Shaping an antibody against a Fic C-terminal domain

The target was the Fic-like C-terminal domain-containing protein from Eubacteriales, or possibly one domain of it: MLSQIDKSLDDISIQVSESDAYISEAIKKLLEVMEYDIPYTSKILMEKLGLKSKEGFRRNYLRPAIDMNLICMTIPDKPNSRNQRYVKV

The starting binder was an antibody Fv: VH: EVQLVESGGGLVQPGGSLRLSCAASGFTFRFSIIHWVRQAPGKGLEWVASIRVIRGRTSYADSVKGRFTISADTSKNTAYLQMNSLRAEDTAVYYCARVTNTFSRKGGELEYEDYWGQGTLVTVSS VL: DIQMTQSPSSLSASVGDRVTITCRASQSTSYYIAWYQQKPGKAPKLLIYSSASLQSGVPSRFSGSRSGTDFTLTISSLQPEDFATYYCQQLNLPYPYMTFGQGTKVEIK

Structure prediction before any mutation:
């Protein structure tokens, strides 16, 4: 039978892991296809990920990764710029 | 509730050292960019240093480069500013700030988040 | 490195006046622009992010705009609580790197 001490340590570990658990599989795959400090277009990233929906890519990949400061825009005050690029940071 | 609490300020002689702490709560620290910004008495805001916590990428103002070191400890949700070779012109209130250019969720909508501590005073004087 | 030149350094105005503060970046590079309000003894408070986006809870009399490397904060009808010092700020995220303007003190006439 597990001791109360072991359960408490597991609970603490679960809370720390919960903050890390918000990195979705989508975000992990996005980061895997990007090299640090290299700017990428949406088109190139979607091609590398095998995605067809631009809105789905923005909603499930780009926006969450930007919100977590894992990638950033090169033209941040014009989010819809045709010259926009994304950088893994 | 998001909080940033600076500590470690005080009186120190020129050439001395201090370590400032910025204890963070209410947000995911490891995905944050933490900044130190200072304000000398009666003067404007001056950026000092930044750290992108998850990668440990740091940057420094020229005025402090080589003397100050920013760091972060994700196990304590705390950023630090190690200040060495202190000078009279380093006298200021030191703020830590969490600045993000992302939209976070607010009841189903994303919103920008920007938080500052209340500051800690560093006085460098003989 | 990007320098932010803010003007004027101070101004006097009456309640109800339209107030305009300007800031110029030294380079035309990719960066985030924000405007902050600071009252004595307080930490800075964010008003405008991304050049023109109003932060939650900030009154609509505040607005921001960008033309090239020129940035403007406008208060359409000054209120008693708006007497404060205002700063523009740029943030280059990939580095990261930030610079503040020198500040503009808005005083009661």
């Amino acid at each position: 039978m597990l001791s109360q001490i072991d359960k408490s340590l597991d609970d603490i570990s679960i809370q720390v892991s919960e903050s890390d658990a918000y990195i979705s599989e989508a975000i992990k795959k996005l980061l895997e296809v990007m090299e640090y400090d290299i700017p990428y277009t949406s088109k190139i990233l979607m091609e590398k990920l095998g995605l067809k929906s631009k809105e789905g890519f923005r909603r499930n990949y780009l926006r969450p990764a930007i919100d977590m400061n894992l990638i950033c825009m090169t033209i941040p005050d014009k989010p819809n710029s045709r010259n926009q690029r994304y950088v893994k940071v | 509730e998001v909080q940033l609490v600076e500590s470690g300020g005080g009186l120190v002689q020129p050439g001395g050292s201090l370590r400032l702490s910025c204890a963070a709560s209410g947000f995911t620290f490891r995905f944050s960019i933490i900044h130190w910004v200072r304000q000398a008495p009666g003067k404007g805001l001056e950026w000092v240093a930044s750290i992108r916590v998850i990668r440990g990428r740091t940057s420094y103002a020229d005025s402090v480069k080589g003397r100050f070191t920013i760091s972060a400890d994700t196990s304590k949700n705390t950023a630090y500013l190690q200040m060495n070779s202190l000078r009279a012109e380093d006298t200021a209130v030191y703020y830590c700030a969490r600045v993000t250019n992302t939209f976070s969720r607010k009841g189903g909508e994303l919103e920008y988040e920007d938080y500052w501590g209340q500051g800690t005073l560093v006085t460098v004087s003989s | 490195d990007i320098q932010m030149t803010q003007s004027p350094s101070s101004l006097s105005a009456s309640v109800g006046d339209r107030v305009t503060i300007t800031c110029r970046a030294s380079q035309s590079t990719s960066y985030y622009i924000a405007w902050y309000q600071q009252k004595p003894g307080k930490a800075p408070k964010l008003l405008i992010y991304s050049s023109a986006s109003l932060q939650s809870g900030v009154p609509s009399r505040f607005s921001g705009s960008r033309s090239g490397t020129d940035f403007t904060l406008t208060i359409s009808s000054l209120q008693p609580e708006d007497f404060a010092t205002y700063y523009c700020q740029q943030l280059n995220l990939p580095y990261p790197y930030m610079t503040f303007g020198q500040g503009t003190k808005v005083e009661i006439k």

Binder residues are labelled VH or VL throughout, and residues without a label belong to the target. Numbering runs sequentially along each chain, not by an antibody scheme.

The site included a helix ending in D67 and M68, a turn at N69 and L70, a strand at C72 and M73, and a loop carrying T74, P76 and D77. Other loops supplied I23, Y36, D37 and V89. In the starting design, VH covered the helix end, the turn and those other loops, while VL lay along the stretch from C72 to D77.

All structures and outcomes here were computed rather than measured, with each edit judged by how a model rated the predicted interface. Every variant was built on and compared with the best design so far, called the reference.

The first variant was VH R52→Y/VH R55→K/VL Y31→F. VH R52 had hydrogen-bonded to the N69 backbone and rested against V89, VH R55 had lain on Y36 and paired with D37, and VL Y31 had grazed P76 and D77. The modelled interaction became far weaker, and the starting design stayed the reference. The model could not place this variant reliably, so there were no new contacts to read. Losing two arginines with specific partners was a plausible cause, though no edit could be singled out.

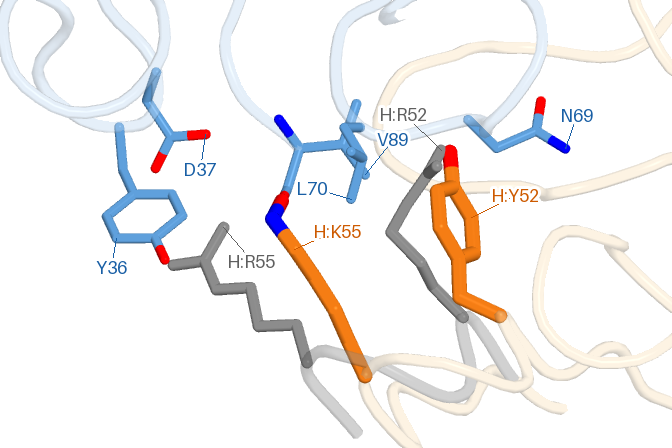
VH R55→K/VH R52→Y beside Y36, D37, N69, L70 and V89, with old side chains in gray, new ones in orange and target residues in blue. Here and below, any dashes link polar atoms that lie close in one sampled model; the text goes by what most predictions agree on, which may be fewer bonds.

VL P94→R replaced a CDR-L3 proline that had only brushed C72 and V89. The calculation strongly favored it, and it became the reference. The arginine settled against C72, while VL L93 left that residue and VL S30 lost its hold on T74. A longer side chain or a freer backbone may have improved the fit, but the contacts alone did not explain so large a gain.

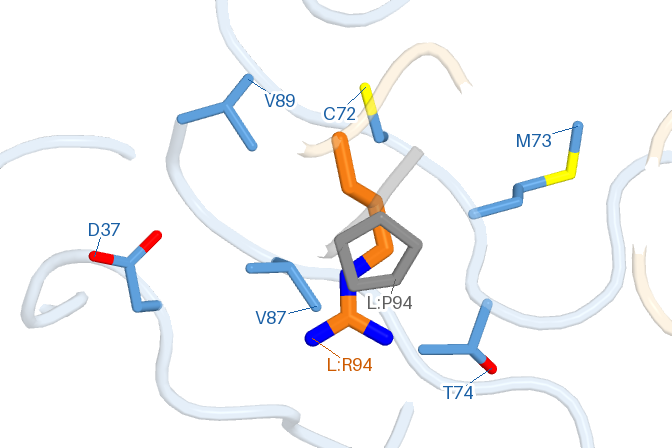
VL P94→R with D37, C72, M73, T74, V87 and V89.

Next came VH S32→A/VH T100→D/VH T102→R/VL S30→F. VH T100 and VH T102 had hydrogen-bonded to N69 and D67 respectively. VH S32 had skimmed N69, as VL S30 had T74 and P76. The predicted effect was positive, and all four edits were kept. VL F30 lay against T74 with a hydrogen bond between their backbones, and VH R102 rested on D67 and bonded to its backbone. VH D100 retained the N69 bond, VH A32 stayed marginal, and VL R94 gained a bond to the D37 backbone. Better anchoring to the target's main chain probably helped, but the credit belonged to the group.

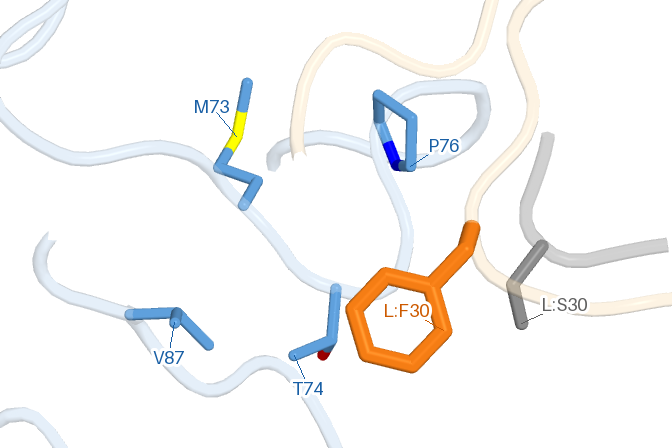
VL S30→F near M73, T74, P76 and V87, with the earlier binder overlaid on the variant's pose.

In VL T29→E/VL Y32→T/VL L93→P, the tyrosine had sat against P76, while the threonine and leucine had made glancing contact with T74 and C72 respectively. The modelled interaction grew stronger, making this the new reference. VL T32 met both P76 and D77, and the other edited positions remained peripheral. VL F30 now spread onto C72 and M73, and VH F103 reached M73, although D37 lost its salt bridge to VH R57 and its backbone bond to VL R94. Smaller neighbors may have let both phenylalanines settle on the hydrophobic strand.

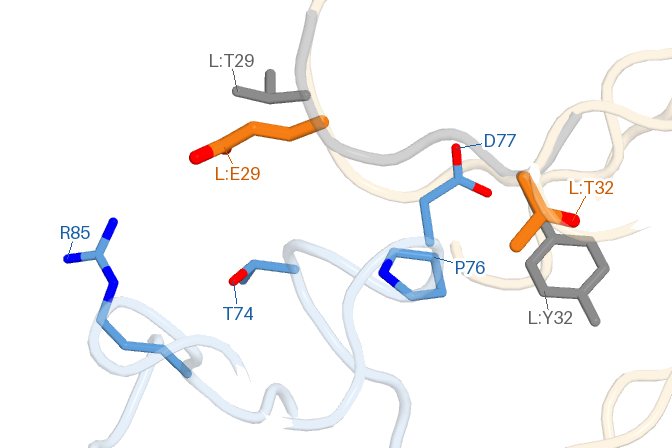
VL Y32→T/VL T29→E with T74, P76, D77 and R85.

VL F30→I changed a ring that had covered C72, M73, T74 and V87, at a position whose backbone bonded to T74. By the model, the variant was less likely to bind, and it was dropped. Isoleucine found no lasting contact, and new polar links from VH R57 to D37 and VL T32 to D77 did not compensate. Hydrophobicity alone seemed insufficient without the ring's reach and flat face.

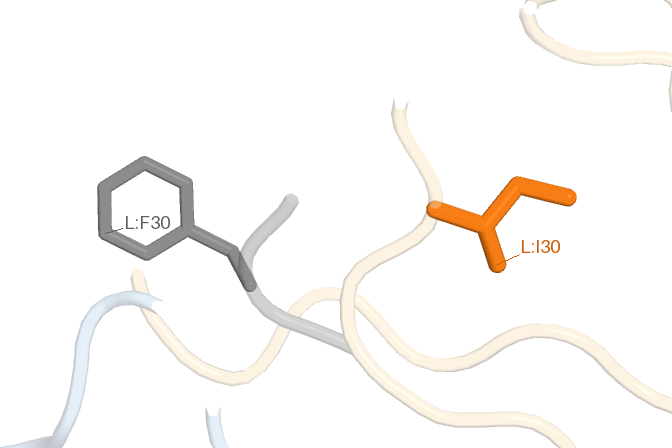
VL F30→I, with the earlier binder overlaid on the variant's pose.

VH A32→G/VH G108→S/VL T32→V/VL S50→G altered the threonine lying on P76 and D77, along with fringe residues near N69, R63 and D77. The calculation disfavored the set, leaving the reference unchanged. VL V32 kept P76 but lost D77, and the other three stayed on the fringe. Valine has threonine's shape without its hydroxyl, which may suit an acidic neighbor less well. The added glycines could also have loosened their loops.

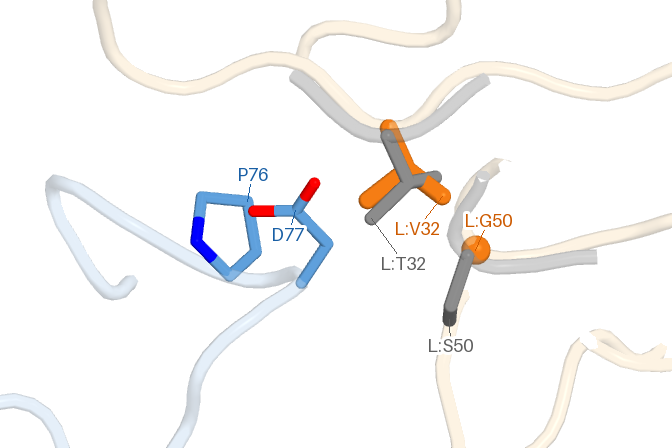
VL T32→V/VL S50→G beside P76 and D77.

VH F103→H swapped the CDR-H3 ring that had nestled among R63, I66, D67 and M73, with its backbone bonded to D67. The predicted effect was about neutral, so phenylalanine stayed. Histidine preserved the helix contacts and added a hydrogen bond to D67, but gave up M73. It appeared to trade hydrophobic contact for a polar one of similar worth.

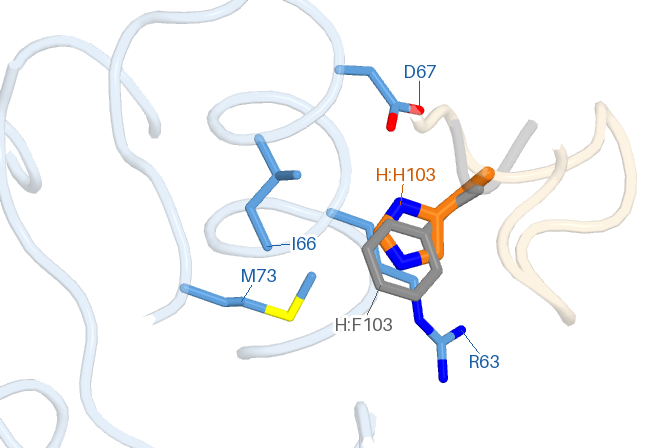
VH F103→H among R63, I66, D67 and M73.

VH F31→Y added a hydroxyl to a CDR-H1 residue that had pressed against A21, I23 and M68 and bonded to N69 through its backbone. The modelled interaction weakened, and the edit was set aside. Tyrosine kept most of those contacts but exchanged packing on A21 for a bond to its backbone, while VH F103 lost M73. Accommodating the hydroxyl may have disturbed the fit by more than the new bond repaid.

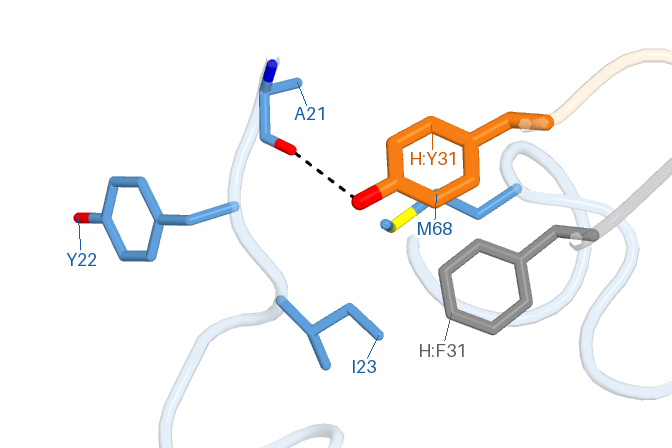
VH F31→Y with A21, Y22, I23 and M68.

VL F30→L put leucine in place of the ring spanning C72, M73, T74 and V87. The predicted effect was negative, and the reference held. Leucine only skimmed T74, I75 and P76, without the backbone bond. Together with the isoleucine result, this suggested that the strand was better covered by a broad aromatic face than by a branched aliphatic chain.

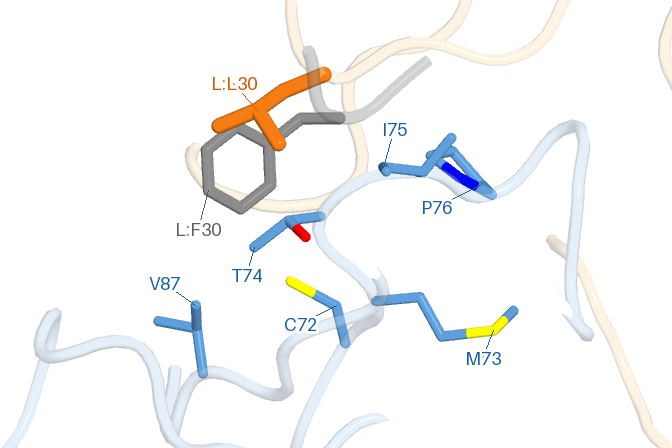
VL F30→L beside C72, M73, T74, I75, P76 and V87.

The next variant combined VH R30→H/VH F31→I/VH I33→L/VL S51→T. VH R30 had bordered the A21 and I23 patch occupied by VH F31, VH I33 had leaned on N69, and VL S51 had hydrogen-bonded to D77. It was far less likely to bind, by the model, and was discarded. The antibody adopted a different pose, with VH I31 grazing C72, VH L33 grazing D37 and the other two disengaged. Disturbing anchors on both chains probably undid the original orientation.

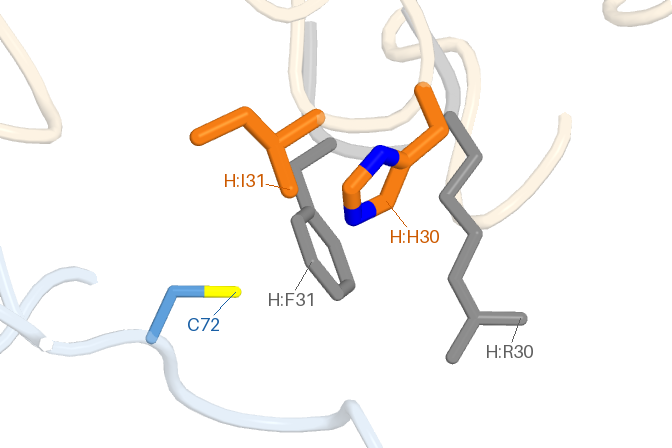
VH F31→I/VH R30→H with C72, the earlier binder overlaid on the variant's pose.

VH I33→V/VL S50→P/VL S51→R/VL R94→K involved the isoleucine on N69, both serines by D77, and an arginine that by now paired with D37 as well as touching C72. The calculation strongly disfavored it, and nothing was kept. VL K94 and VL R51 touched D37 and D77 respectively, but without the former salt bridge and hydrogen bond. VH V33 scarcely reached N69, and VL P50 was marginal. Opposite charges apparently needed suitable geometry too, though the edits were not separated.

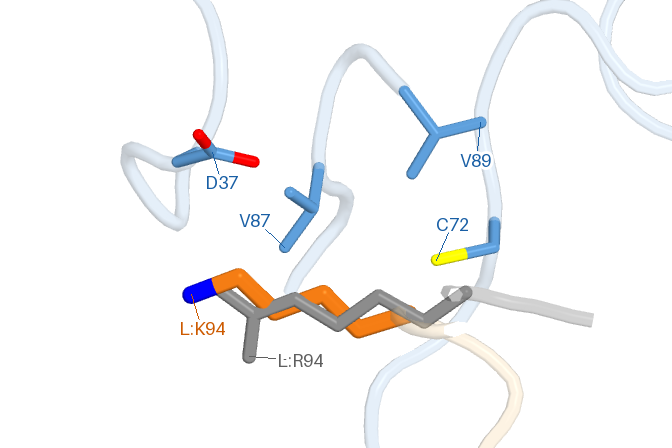
VL R94→K with D37, C72, V87 and V89.

VH F103→M/VH Y112→M/VL T32→S/VL S51→A replaced the ring against the helix, a tyrosine with no stable contact, and two residues touching D77. The modelled interaction was weaker, so the reference remained. The pose shifted, and VH M103 left the helix, merely brushing D10. VL S32 held only P76, VL A51 lost the side-chain bond to D77, and VH M112 stayed unengaged. VH L110 also came off M73 and P79. Losing both a rigid ring and a hydroxyl may have let the binder slide.

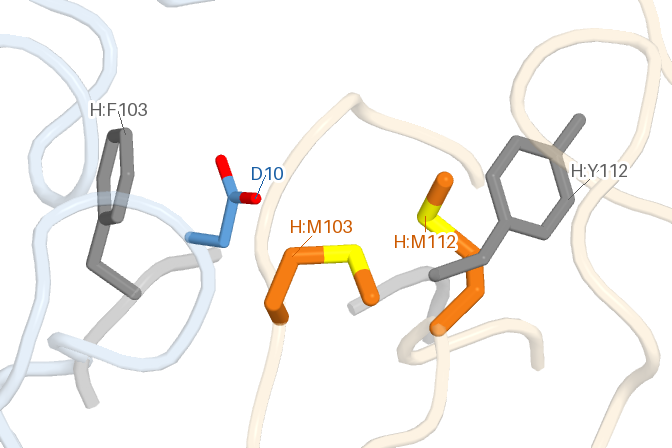
VH F103→M/VH Y112→M with D10, the earlier binder overlaid on the variant's pose.

VH F31→P/VH G108→D/VL F30→V/VL Y31→K changed the rings on the I23 patch and the C72 strand, plus peripheral residues near R63 and D77. The predicted effect was strongly negative, and the variant was dropped. In a different pose, VH P31 sat on C72, VH D108 grazed T41 and R85, and neither edited VL residue held the target. Removing an aromatic anchor from each chain was the likeliest explanation.

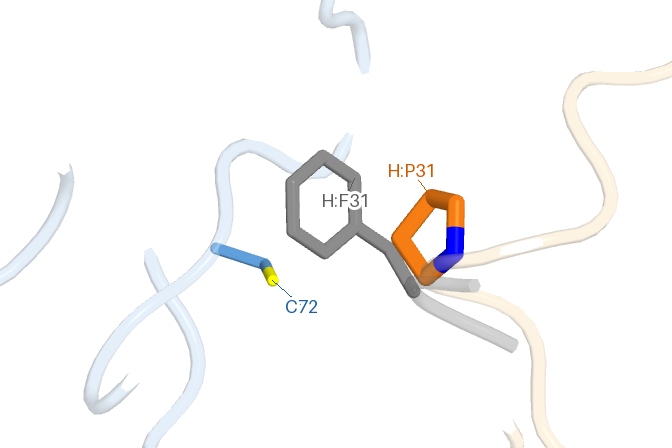
VH F31→P with C72, the earlier binder overlaid on the variant's pose.

In VH R52→Y/VH F103→K/VH L110→F/VL Y31→N, the arginine had bonded to the N69 backbone and the phenylalanine had covered the helix. The leucine had lain on M73 and P79, and the tyrosine had skirted P76 and D77. The calculation disfavored the combination, which was not kept. The pose shifted, with VH Y52 touching N69 and V89 without the bond, VH K103 hardly meeting the helix, and VH F110 trading M73 for R63. VL N31 remained peripheral. Lysine may have been a poor neighbor for the positive R63, but it was only one suspect.

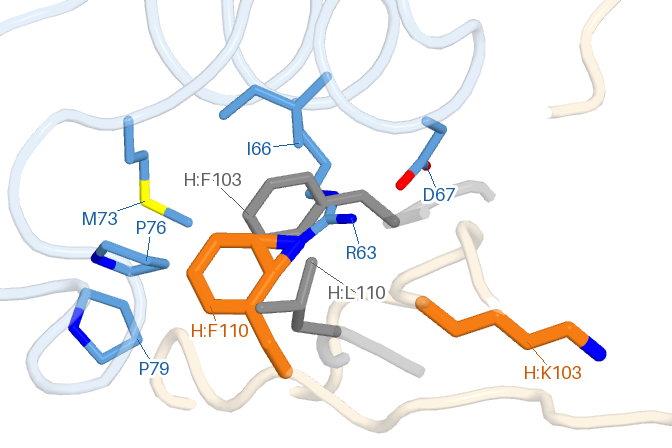
VH L110→F/VH F103→K among R63, I66, D67, M73, P76 and P79.

VH R52→Y was then made alone, replacing the arginine that bonded to N69 and rested on V89. The model rated it less likely to bind, and arginine stayed. Tyrosine lay against both residues but made no hydrogen bond to the N69 backbone. That bond therefore seemed valuable, and its loss may have contributed in both earlier variants containing this edit.

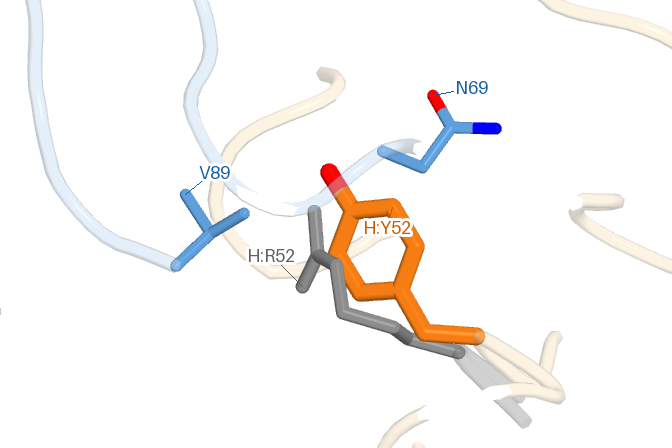
VH R52→Y beside N69 and V89, with the earlier binder overlaid on the variant's pose.

VH F31→V/VH S104→Y/VL S51→A replaced the ring lying on A21, I23 and M68, a serine that had brushed D67, and the serine hydrogen-bonded to D77. The modelled interaction became far weaker, and the reference stood. The binder moved on the target, and VH V31 kept M68 and the backbone bond to N69 but no longer covered A21 or I23. VH Y104 found no lasting partner, VL A51 only grazed D77, and VL F30 came off C72 and M73. Valine was probably too short to span its patch, and alanine had no hydroxyl to offer D77, though the loss could not be assigned to any one edit.

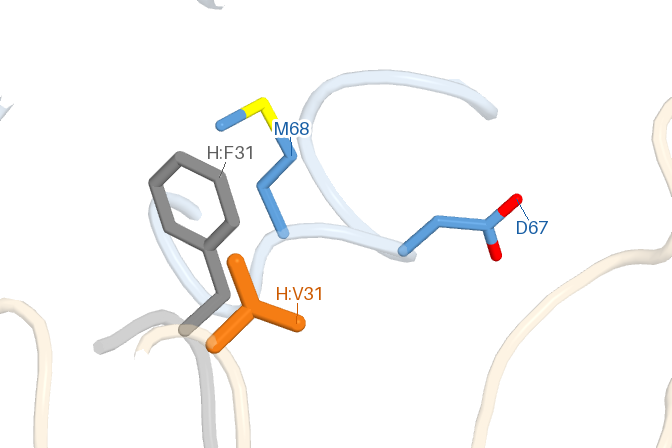
VH F31→V beside D67 and M68, with the earlier binder overlaid on the variant's pose.

The best design overall was the fourth variant, which the calculation favored far above the start. It carried VH S32→A/VH T100→D/VH T102→R and VL T29→E/VL S30→F/VL Y32→T/VL L93→P/VL P94→R.

Its sequence was: VH: EVQLVESGGGLVQPGGSLRLSCAASGFTFRFAIIHWVRQAPGKGLEWVASIRVIRGRTSYADSVKGRFTISADTSKNTAYLQMNSLRAEDTAVYYCARVDNRFSRKGGELEYEDYWGQGTLVTVSS VL: DIQMTQSPSSLSASVGDRVTITCRASQSEFYTIAWYQQKPGKAPKLLIYSSASLQSGVPSRFSGSRSGTDFTLTISSLQPEDFATYYCQQLNPRYPYMTFGQGTKVEIK

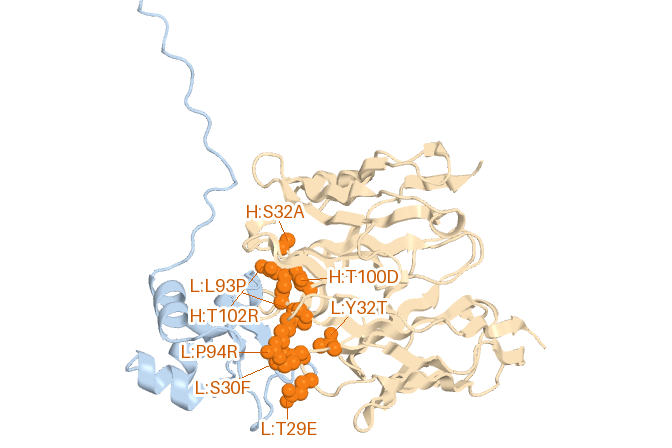
The whole final complex, with the target in pale blue, the binder in pale orange and side chains that differ from the start as orange spheres.

Against this target, the predictions favored three aromatic anchors: VH F31 on A21, I23 and M68, VL F30 across C72 to T74 and V87, and VH F103 against the helix and M73. Phenylalanine was preferred to tyrosine at VH 31 and to isoleucine or leucine at VL 30, whereas histidine served about equally at VH 103. VH I33, VH I54 and VH L110 added aliphatic packing around them.

The favored design also used arginines, with VH R52, VH R55 and VH R102 bonding to the backbones of N69, V89 and D67, and VL R94 spanning C72 and D37. Single edits supported VH R52 and VL R94 directly. Around D77, the predictions leaned toward small hydroxyl residues at VL 32 and VL 51 beside the salt bridge from VL R66, though that evidence came from grouped edits.

By the model, the things to avoid were replacing the rings with non-aromatic side chains and disturbing anchors on both chains at once. Extra polar contacts were no reliable substitute, since the salt bridge from VH R57 to D37 reappeared in several variants whose predicted binding was weaker.